User: The target is a Rieske (2Fe-2S) protein, or possibly one domain of it, from a Calditrichota bacterium.

Target sequence: MTRLYLCETADIKKKHSRVFELENGLNIVVFHTKKGFFALENRCPHAGAALNDGMIKKDVLMCIWHGWKFNLQTGACLNQPQNPVRTFPLFIENNALYIAI

Starting minibinder, 88 residues: MEDDFPIRIDLSSKDAEEVKDLLFSISDIIDEFFKTEDKDIQREKREKFLKIAEKIKKAISKSKNPEFKKRINDFIDEQLEEIEKKLQ

Predicted starting complex, target first:
């Protein structure tokens, strides 16, 4: 497991998100919620829409293109269980945010 | 490594929360509509869908971002079309 530095935790305000394009070609979104930070692939499995534009209520992320809903922690799709979105572990050390890839 | 292309809602924090709550509510109504084959329940859910859709359209009218408004209106229109197909 390799930890990649992303940013300082202060760089993503509460109720905001930030997109990162990794060297391996992955496009990820990190959401800063009341419960902490969550990293997901920034691509809705339904039609490929960017998830950084989605809406979050409690633990649920909704893609506003077709209304598919995903569990923010697990990536499980509530509408189509066979179509989860990929999630990534995050680590915080000394106010720096790292992603495990 | 920054996102340069987020959709902008262009609403106050209070108005954005209202739109979010309404979008989750209408999504729940749509889910309930398609989980049943009972025509009376389906018609009830369609009526609720229409009422919430009007609230959403009113709430987003304050936004000056035409792309945001179009996306939400397209979502509502597409879902209504599917609801009407199921009921015919």
């Amino acid at each position: 497991m390799t930890r990649l530095y992303l940013c300082e935790t202060a760089d993503i305000k509460k109720k905001h998100s930030r997109v990162f394009e990794l060297e391996n070609g992955l496009n990820i979104v990190v959401f800063h919620t009341k419960k902490g930070f969550f990293a997901l692939e920034n691509r809705c499995p339904h039609a490929g829409a960017a998830l950084n534009d989605g809406m979050i209520k409690k633990d649920v992320l909704m893609c506003i293109w077709h209304g598919w809903k995903f569990n923010l922690q697990t990536g499980a799709c509530l509408n189509q269980p066979q179509n989860p979105v990929r999630t990534f572990p995050l680590f915080i050390e000394n106010n720096a945010l790292y992603i495990a890839i | 490594m920054e996102d340069d292309f987020p959709i902008r809602i262009d609403l106050s924090s209070k108005d954005a929360e209202e739109v979010k709550d309404l979008l989750f509510s209408i999504s729940d109504i749509i889910d309930e509509f398609f989980k049943t084959e009972d025509k009376d329940i389906q018609r009830e859910k369609r009526e609720k869908f229409l009422k919430i859709a009007e609230k959403i359209k009113k709430a987003i009218s304050k936004s000056k971002n035409p792309e945001f408004k179009k996306r939400i209106n397209d979502f509502i229109d597409e879902q209504l079309e599917e609801i009407e197909k199921k009921l015919q």

What is the site like?

Model: Target strands and a loop present a hydrophobic patch around Met55, Met62 and Ile64, bordered by charged Asp53, Lys57 and Lys69. The binder meets it with helices 1, 2 and 4. All structures and outcomes here are computed predictions, untested by experiment.

User: Take each variant against the best design so far, the baseline. Briefly: S27N with R71F, and binding?

Model: Predicted binding is severely impaired. Binder Ser27 hydrogen-bonds to target Lys69, while Arg71 pairs with target Asp53 and lies against Ile64 and Trp65. Phenylalanine cannot form that salt bridge, but the variant has no reliable placement, and either change could be responsible.

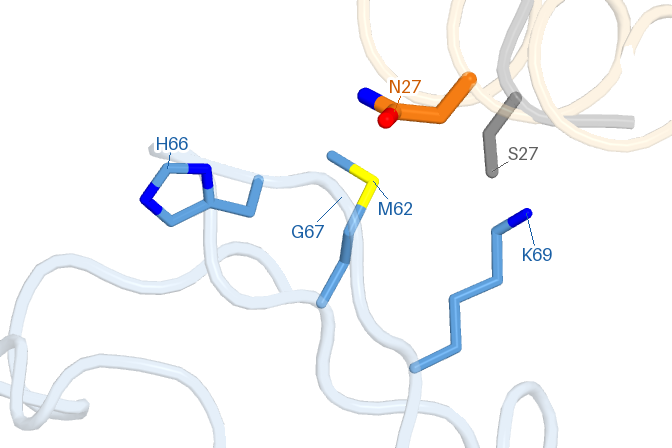
S27N near target Met62, His66, Gly67 and Lys69, with the old side chain gray, the new one orange and target residues blue. Throughout, dashed lines are the polar contacts of just the one model drawn; the discussion ignores those that don't recur across predictions.

User: Do M1W and F24T improve complementarity?

Model: No, modelled binding worsens greatly, with no dependable pose. Binder Met1 has no stable contact, whereas Phe24 on helix 2 rests against target Met55, Ile56, Lys57, Val60 and Met62. Threonine is probably too small to cover that surface.

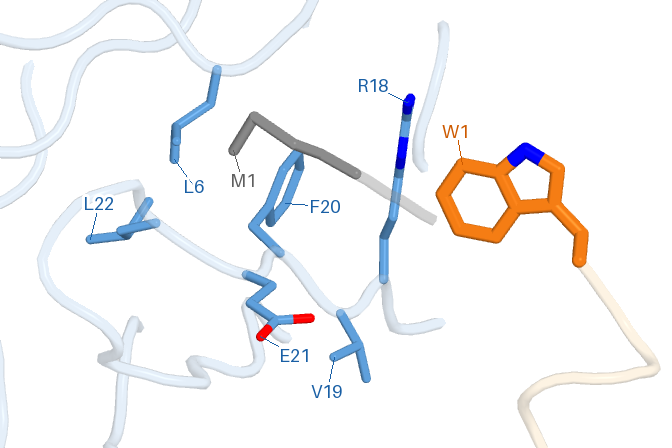
M1W, overlaid on the earlier pose, near target Arg18, Val19 and Phe20.

User: Suppose I introduce M1K and L23F. What happens?

Model: Predicted binding stays about level. On binder helix 2, Phe23 extends leucine's contact with target Met55 to Met62 and Ile64, while position 1 stays free. However, the binder shifts and its Lys20 loses a hydrogen bond to the target's Ile56 backbone, perhaps cancelling the gain.

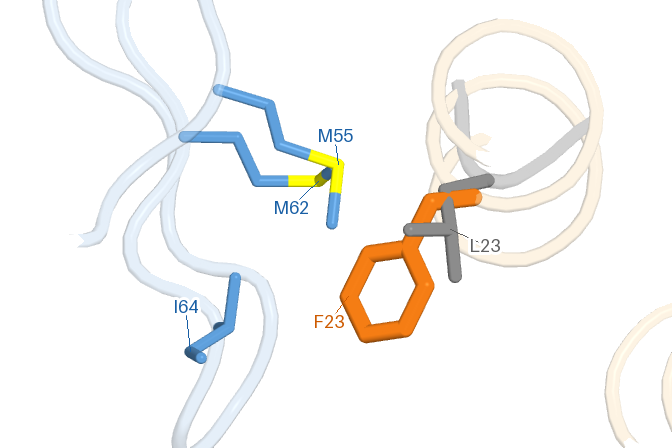
L23F beside target Met55, Met62 and Ile64.

User: Is binding preserved, improved or reduced following P6F and F24N?

Model: Greatly reduced in the prediction, which finds no convincing arrangement. Binder Pro6 only grazes target Asn52 and Asp53. Replacing it could disturb helix 1, but small, polar asparagine at binder position 24 seems the likelier problem on a hydrophobic patch.

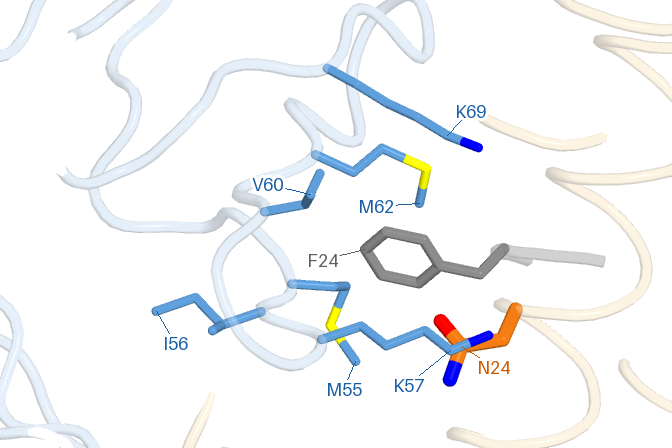
F24N among target Met55, Ile56, Lys57, Val60 and Met62.

User: Which direction does binding move with E2Y and F24K?

Model: Sharply downward, as computed, and placement is again uncertain. Binder Glu2 has no lasting contact to lose. Lysine at position 24 probably fits poorly, trading a broad ring for positive charge near target Lys57.

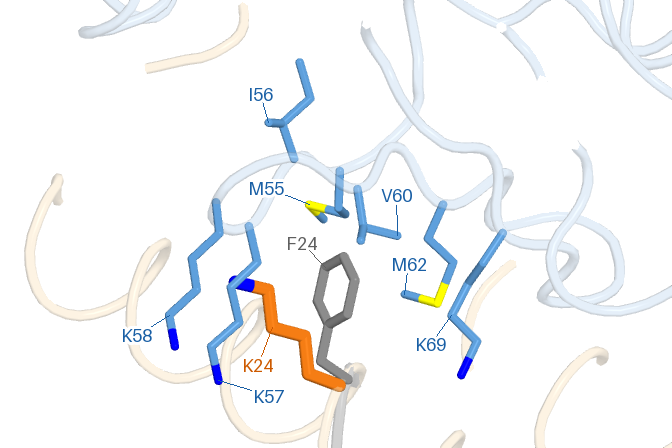
F24K, overlaid on the earlier pose, near target Met55, Lys57, Val60 and Met62.

User: Briefly: R71K with E78F?

Model: That improves predicted binding and becomes the baseline. On binder helix 4, Lys71 keeps the salt bridge to target Asp53 but leaves Ile64 and Trp65. Binder Phe78 settles against target His66, which glutamate only brushed, and binder Phe5 gains target Lys15, Phe31 and Ile56. Added aromatic packing may help, though neither change is tested alone.

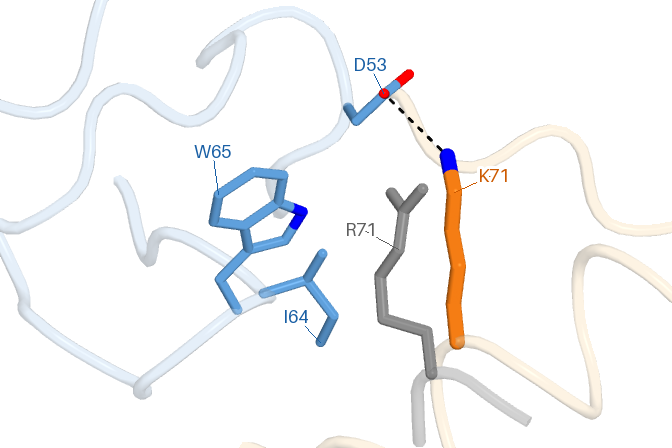
R71K beside target Asp53, Ile64 and Trp65.

User: Do F75L and F78T make a better fit?

Model: No, computed binding worsens. Both helix 4 positions still touch target His66, but position 75 loses target Gly67. Binder Phe5 also loses contacts, while Asp4 gains some. Removing both rings may leave this target loop less well covered.

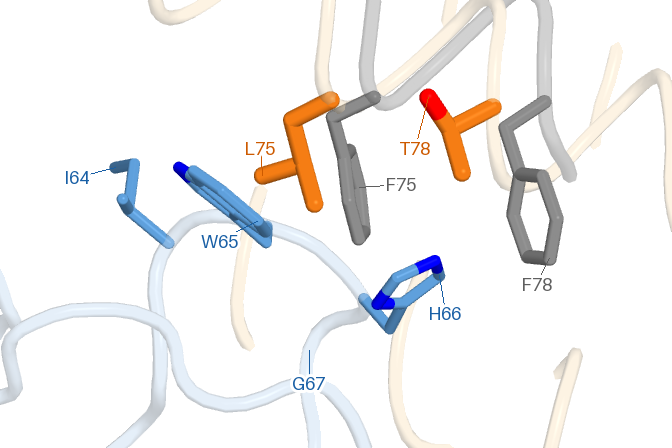
F75L and F78T near target Ile64, Trp65, His66 and Gly67.

User: What happens if I introduce K20R, A59I, F68Y and F75L?

Model: Predicted binding increases, and all four carry forward. Binder Leu75 trades target Gly67 for Ile64, a plausible hydrophobic match, and keeps His66. Binder Arg20 stays on target Met55 but loses the Ile56 hydrogen bond. Binder positions 59 and 68 make no persistent contact before or after. No single change can take the credit.

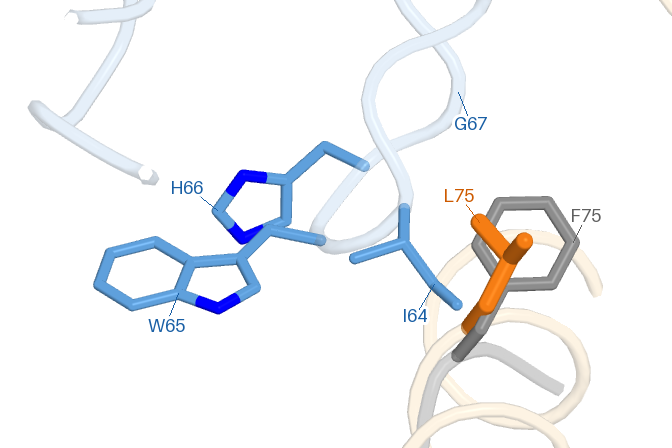
F75L beside target Ile64, Trp65, His66 and Gly67.

User: Is binding preserved following L23M and Q79T?

Model: It is predicted to be reduced. Binder Met23 touches target Met55 as leucine did, and Thr79 on helix 4 gives up only faint contact with target His66 and Gly67. The contacts do not clearly explain the decline.

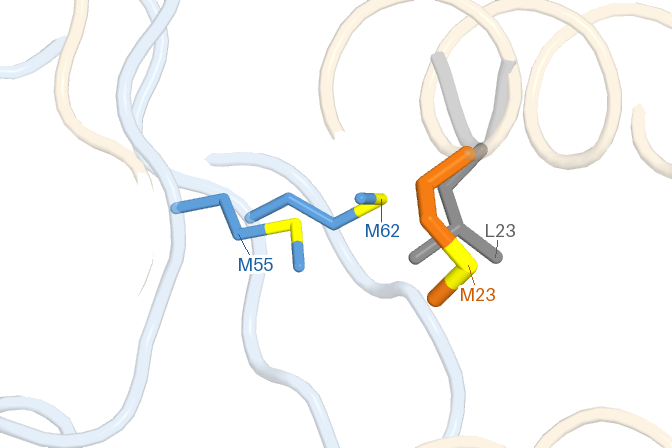
L23M beside target Met55 and Met62.

User: Which way does binding move with E2Q and D3E?

Model: It stays roughly flat in the prediction, so the baseline stands. In the binder's opening loop, position 2 swaps a salt bridge with target Lys58 for contact with His16, and position 3 remains peripheral. A new hydrogen bond from binder Asp4 to target His16 may compensate.

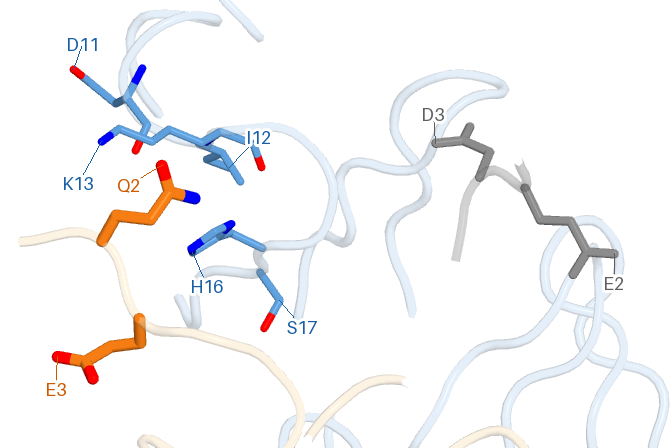
E2Q and D3E near target Lys13, His16 and Ser17, with the old binder overlaid on the new pose.

User: Briefly: K71R with L75I?

Model: Modelled binding is badly impaired. Binder Arg71 keeps the salt bridge to target Asp53 and adds Ile64, while binder Ile75 retains target Ile64 but loses His66. Isoleucine branches closer to the backbone than leucine, which may limit its reach across this loop.

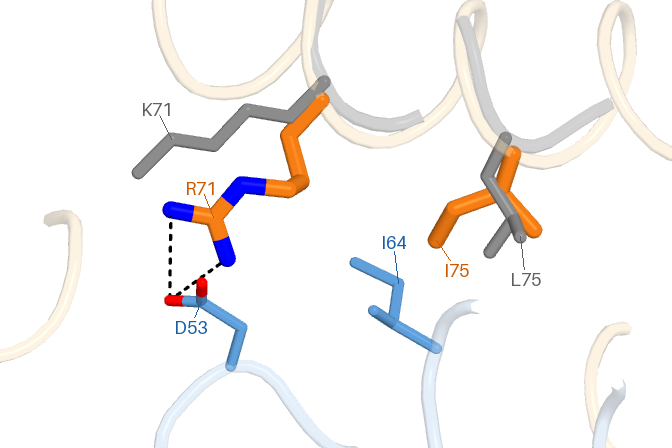
K71R and L75I near target Asp53 and Ile64, with the old binder overlaid on the new pose.

User: Do F5L and K71R improve complementarity?

Model: No, expected binding is essentially unchanged, and neither is kept. Binder Leu5 loses phenylalanine's extensive contacts, including target Lys15, His16 and Ile56, so these may be dispensable. Binder Arg71 again meets target Asp53 and Ile64. Its tolerance here points toward L75I as the previous variant's problem.

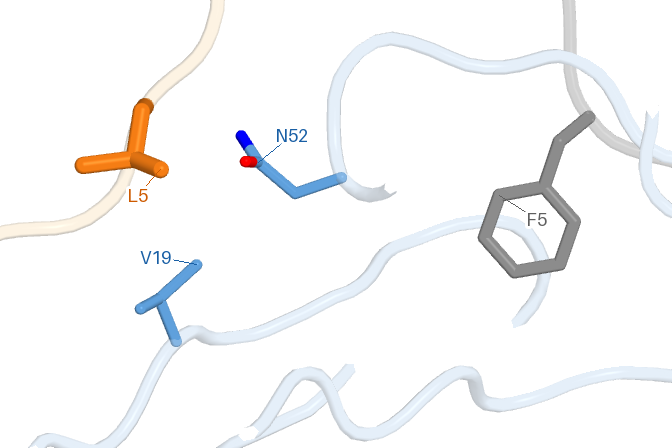
F5L near target Val19 and Asn52, with the old binder overlaid on the new pose.

User: Suppose I introduce E2P, F5R, L23I and F78M?

Model: Predicted binding decreases. The pose moves, and binder positions 2 and 5 disengage, losing the salt bridge to target Lys58 and the aromatic packing. Binder Ile23 adds target Met62, and binder Met78 adds target Trp65, apparently without making up the difference.

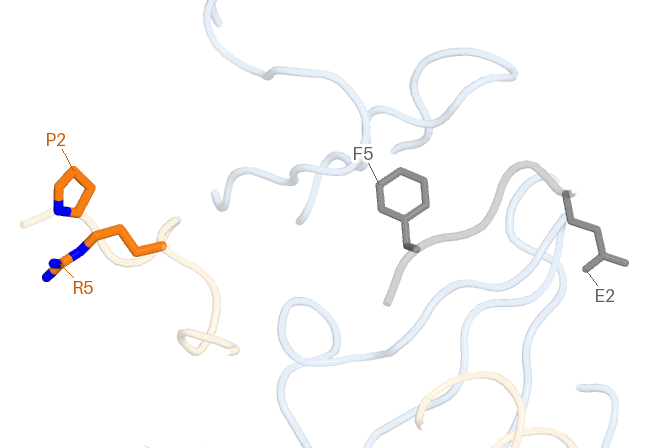
F5R and E2P, with the old binder overlaid on the new pose and no target residue close enough to draw.

User: Is binding preserved, improved or reduced with R20Q and S27R?

Model: Greatly reduced, as modelled. Binder Arg27 replaces serine's hydrogen bond to target Lys69 with one to the His66 backbone, and binder Gln20 bonds to the target's Ile56 backbone. The binder shifts and its Phe5 loses contacts. A bulky cation beside target Lys69 may outweigh the new bonds.

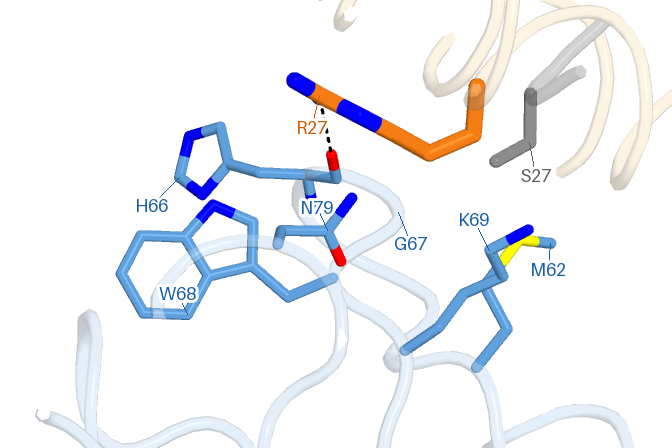
S27R near target His66, Gly67 and Lys69.

User: Where does binding go with I7T, F24A, S27A and L75R?

Model: Steeply downward in the prediction, with no trustworthy pose. The binder loses Ile7, which touches target Met55 and Ile64, along with its Phe24 ring, Ser27 hydroxyl and hydrophobic Leu75. The effects cannot be separated, but the result fits the other Phe24 replacements.

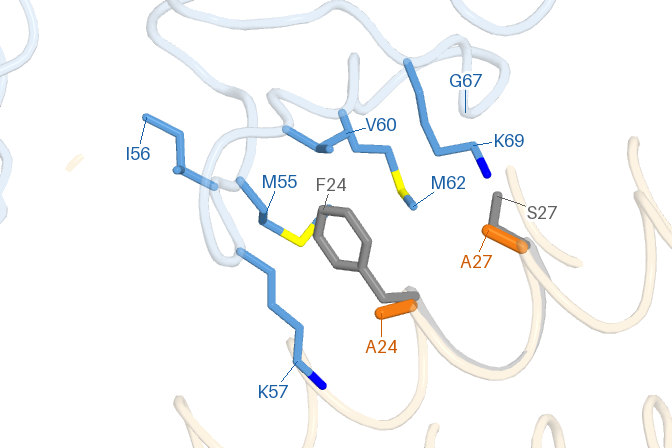
F24A and S27A, overlaid on the earlier pose, near target Met55, Val60, Met62 and Lys69.

User: Briefly: E2K with I7E?

Model: Predicted binding improves greatly, making this the baseline. Binder position 2 gives up target Lys58, position 7 leaves target Met55 and Ile64, and both merely skim His16. The pose shifts: binder Arg8 now hydrogen-bonds to the target's Asp53 backbone, binder Asp4 meets target His16, and binder Phe5 sheds contacts. The benefit may come from repositioning helix 1, since the new side chains contribute little directly.

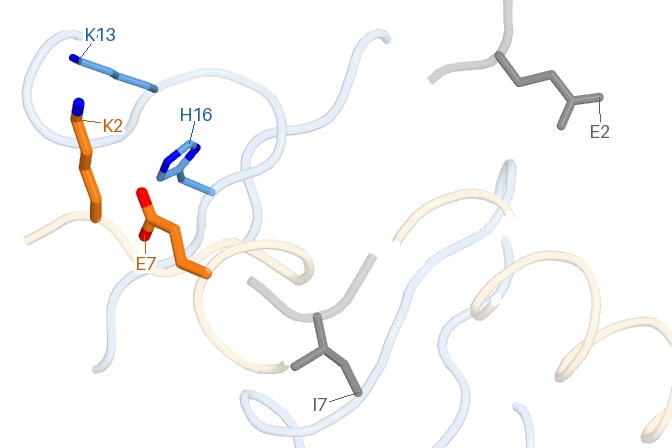
E2K and I7E near target Lys13 and His16, with the old binder overlaid on the new pose.

User: Do D3T, D28E, L75S and F78Y improve the fit?

Model: No, computed binding worsens greatly. Binder Glu28 loses aspartate's salt bridge to target Lys69. Binder Ser75 exchanges packing against target Ile64 and His66 for a backbone hydrogen bond and contact with Trp65, and binder Arg8 leaves target Asp53. Binder Thr3 reaches target Arg18 and binder Tyr78 hydrogen-bonds to target His66, but these gains seem unable to offset the losses.

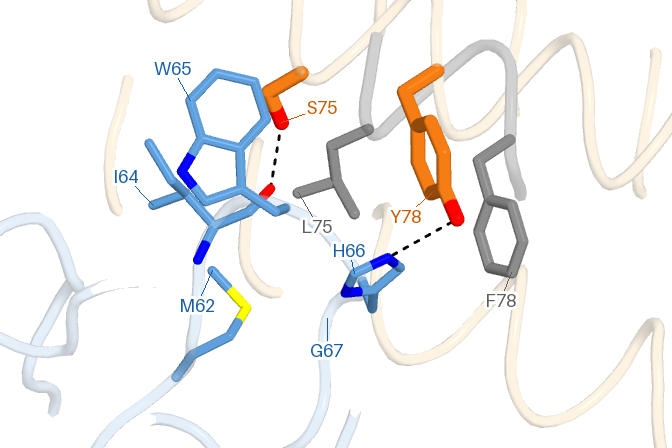
L75S and F78Y near target Ile64, Trp65 and His66.

User: Which design is best overall?

Model: The one carrying E2K, I7E, K20R, A59I, F68Y, R71K, F75L and E78F. It is predicted to bind far better than the start, with a confidently modelled interface.

Final sequence: MKDDFPERIDLSSKDAEEVRDLLFSISDIIDEFFKTEDKDIQREKREKFLKIAEKIKKIISKSKNPEYKKKINDLIDFQLEEIEKKLQ

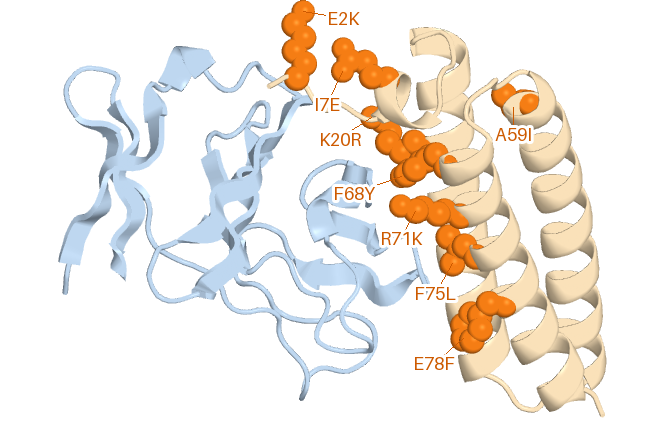
The final complex, with the target pale blue, the binder pale orange and side chains that differ from the start as orange spheres.

User: What does this target want from a binder?

Model: The predictions favor a hydrophobic center with complementary charges around it. On binder helix 2, that means aromatic Phe24 over target Met55, Val60 and Met62, with binder Leu23 alongside. Acidic binder Asp21 pairs with target Lys57, while binder Asp28, Asp31 and small, polar Ser27 engage target Lys69.

On helix 4, they favor a positive residue at 71 for target Asp53, leucine at 75 spanning target Ile64 and His66, and phenylalanine at 78 against His66. In the final pose, binder Arg8 and Tyr68 also hydrogen-bond to the target's Asp53 backbone, while the original contacts at binder positions 2, 5 and 7 appear expendable.

They disfavor small or polar replacements for Phe24, larger residues at 27, and isoleucine or polar residues at 75. Each of these preferences is inferred from combined changes, and extra contacts alone do not guarantee better predicted binding.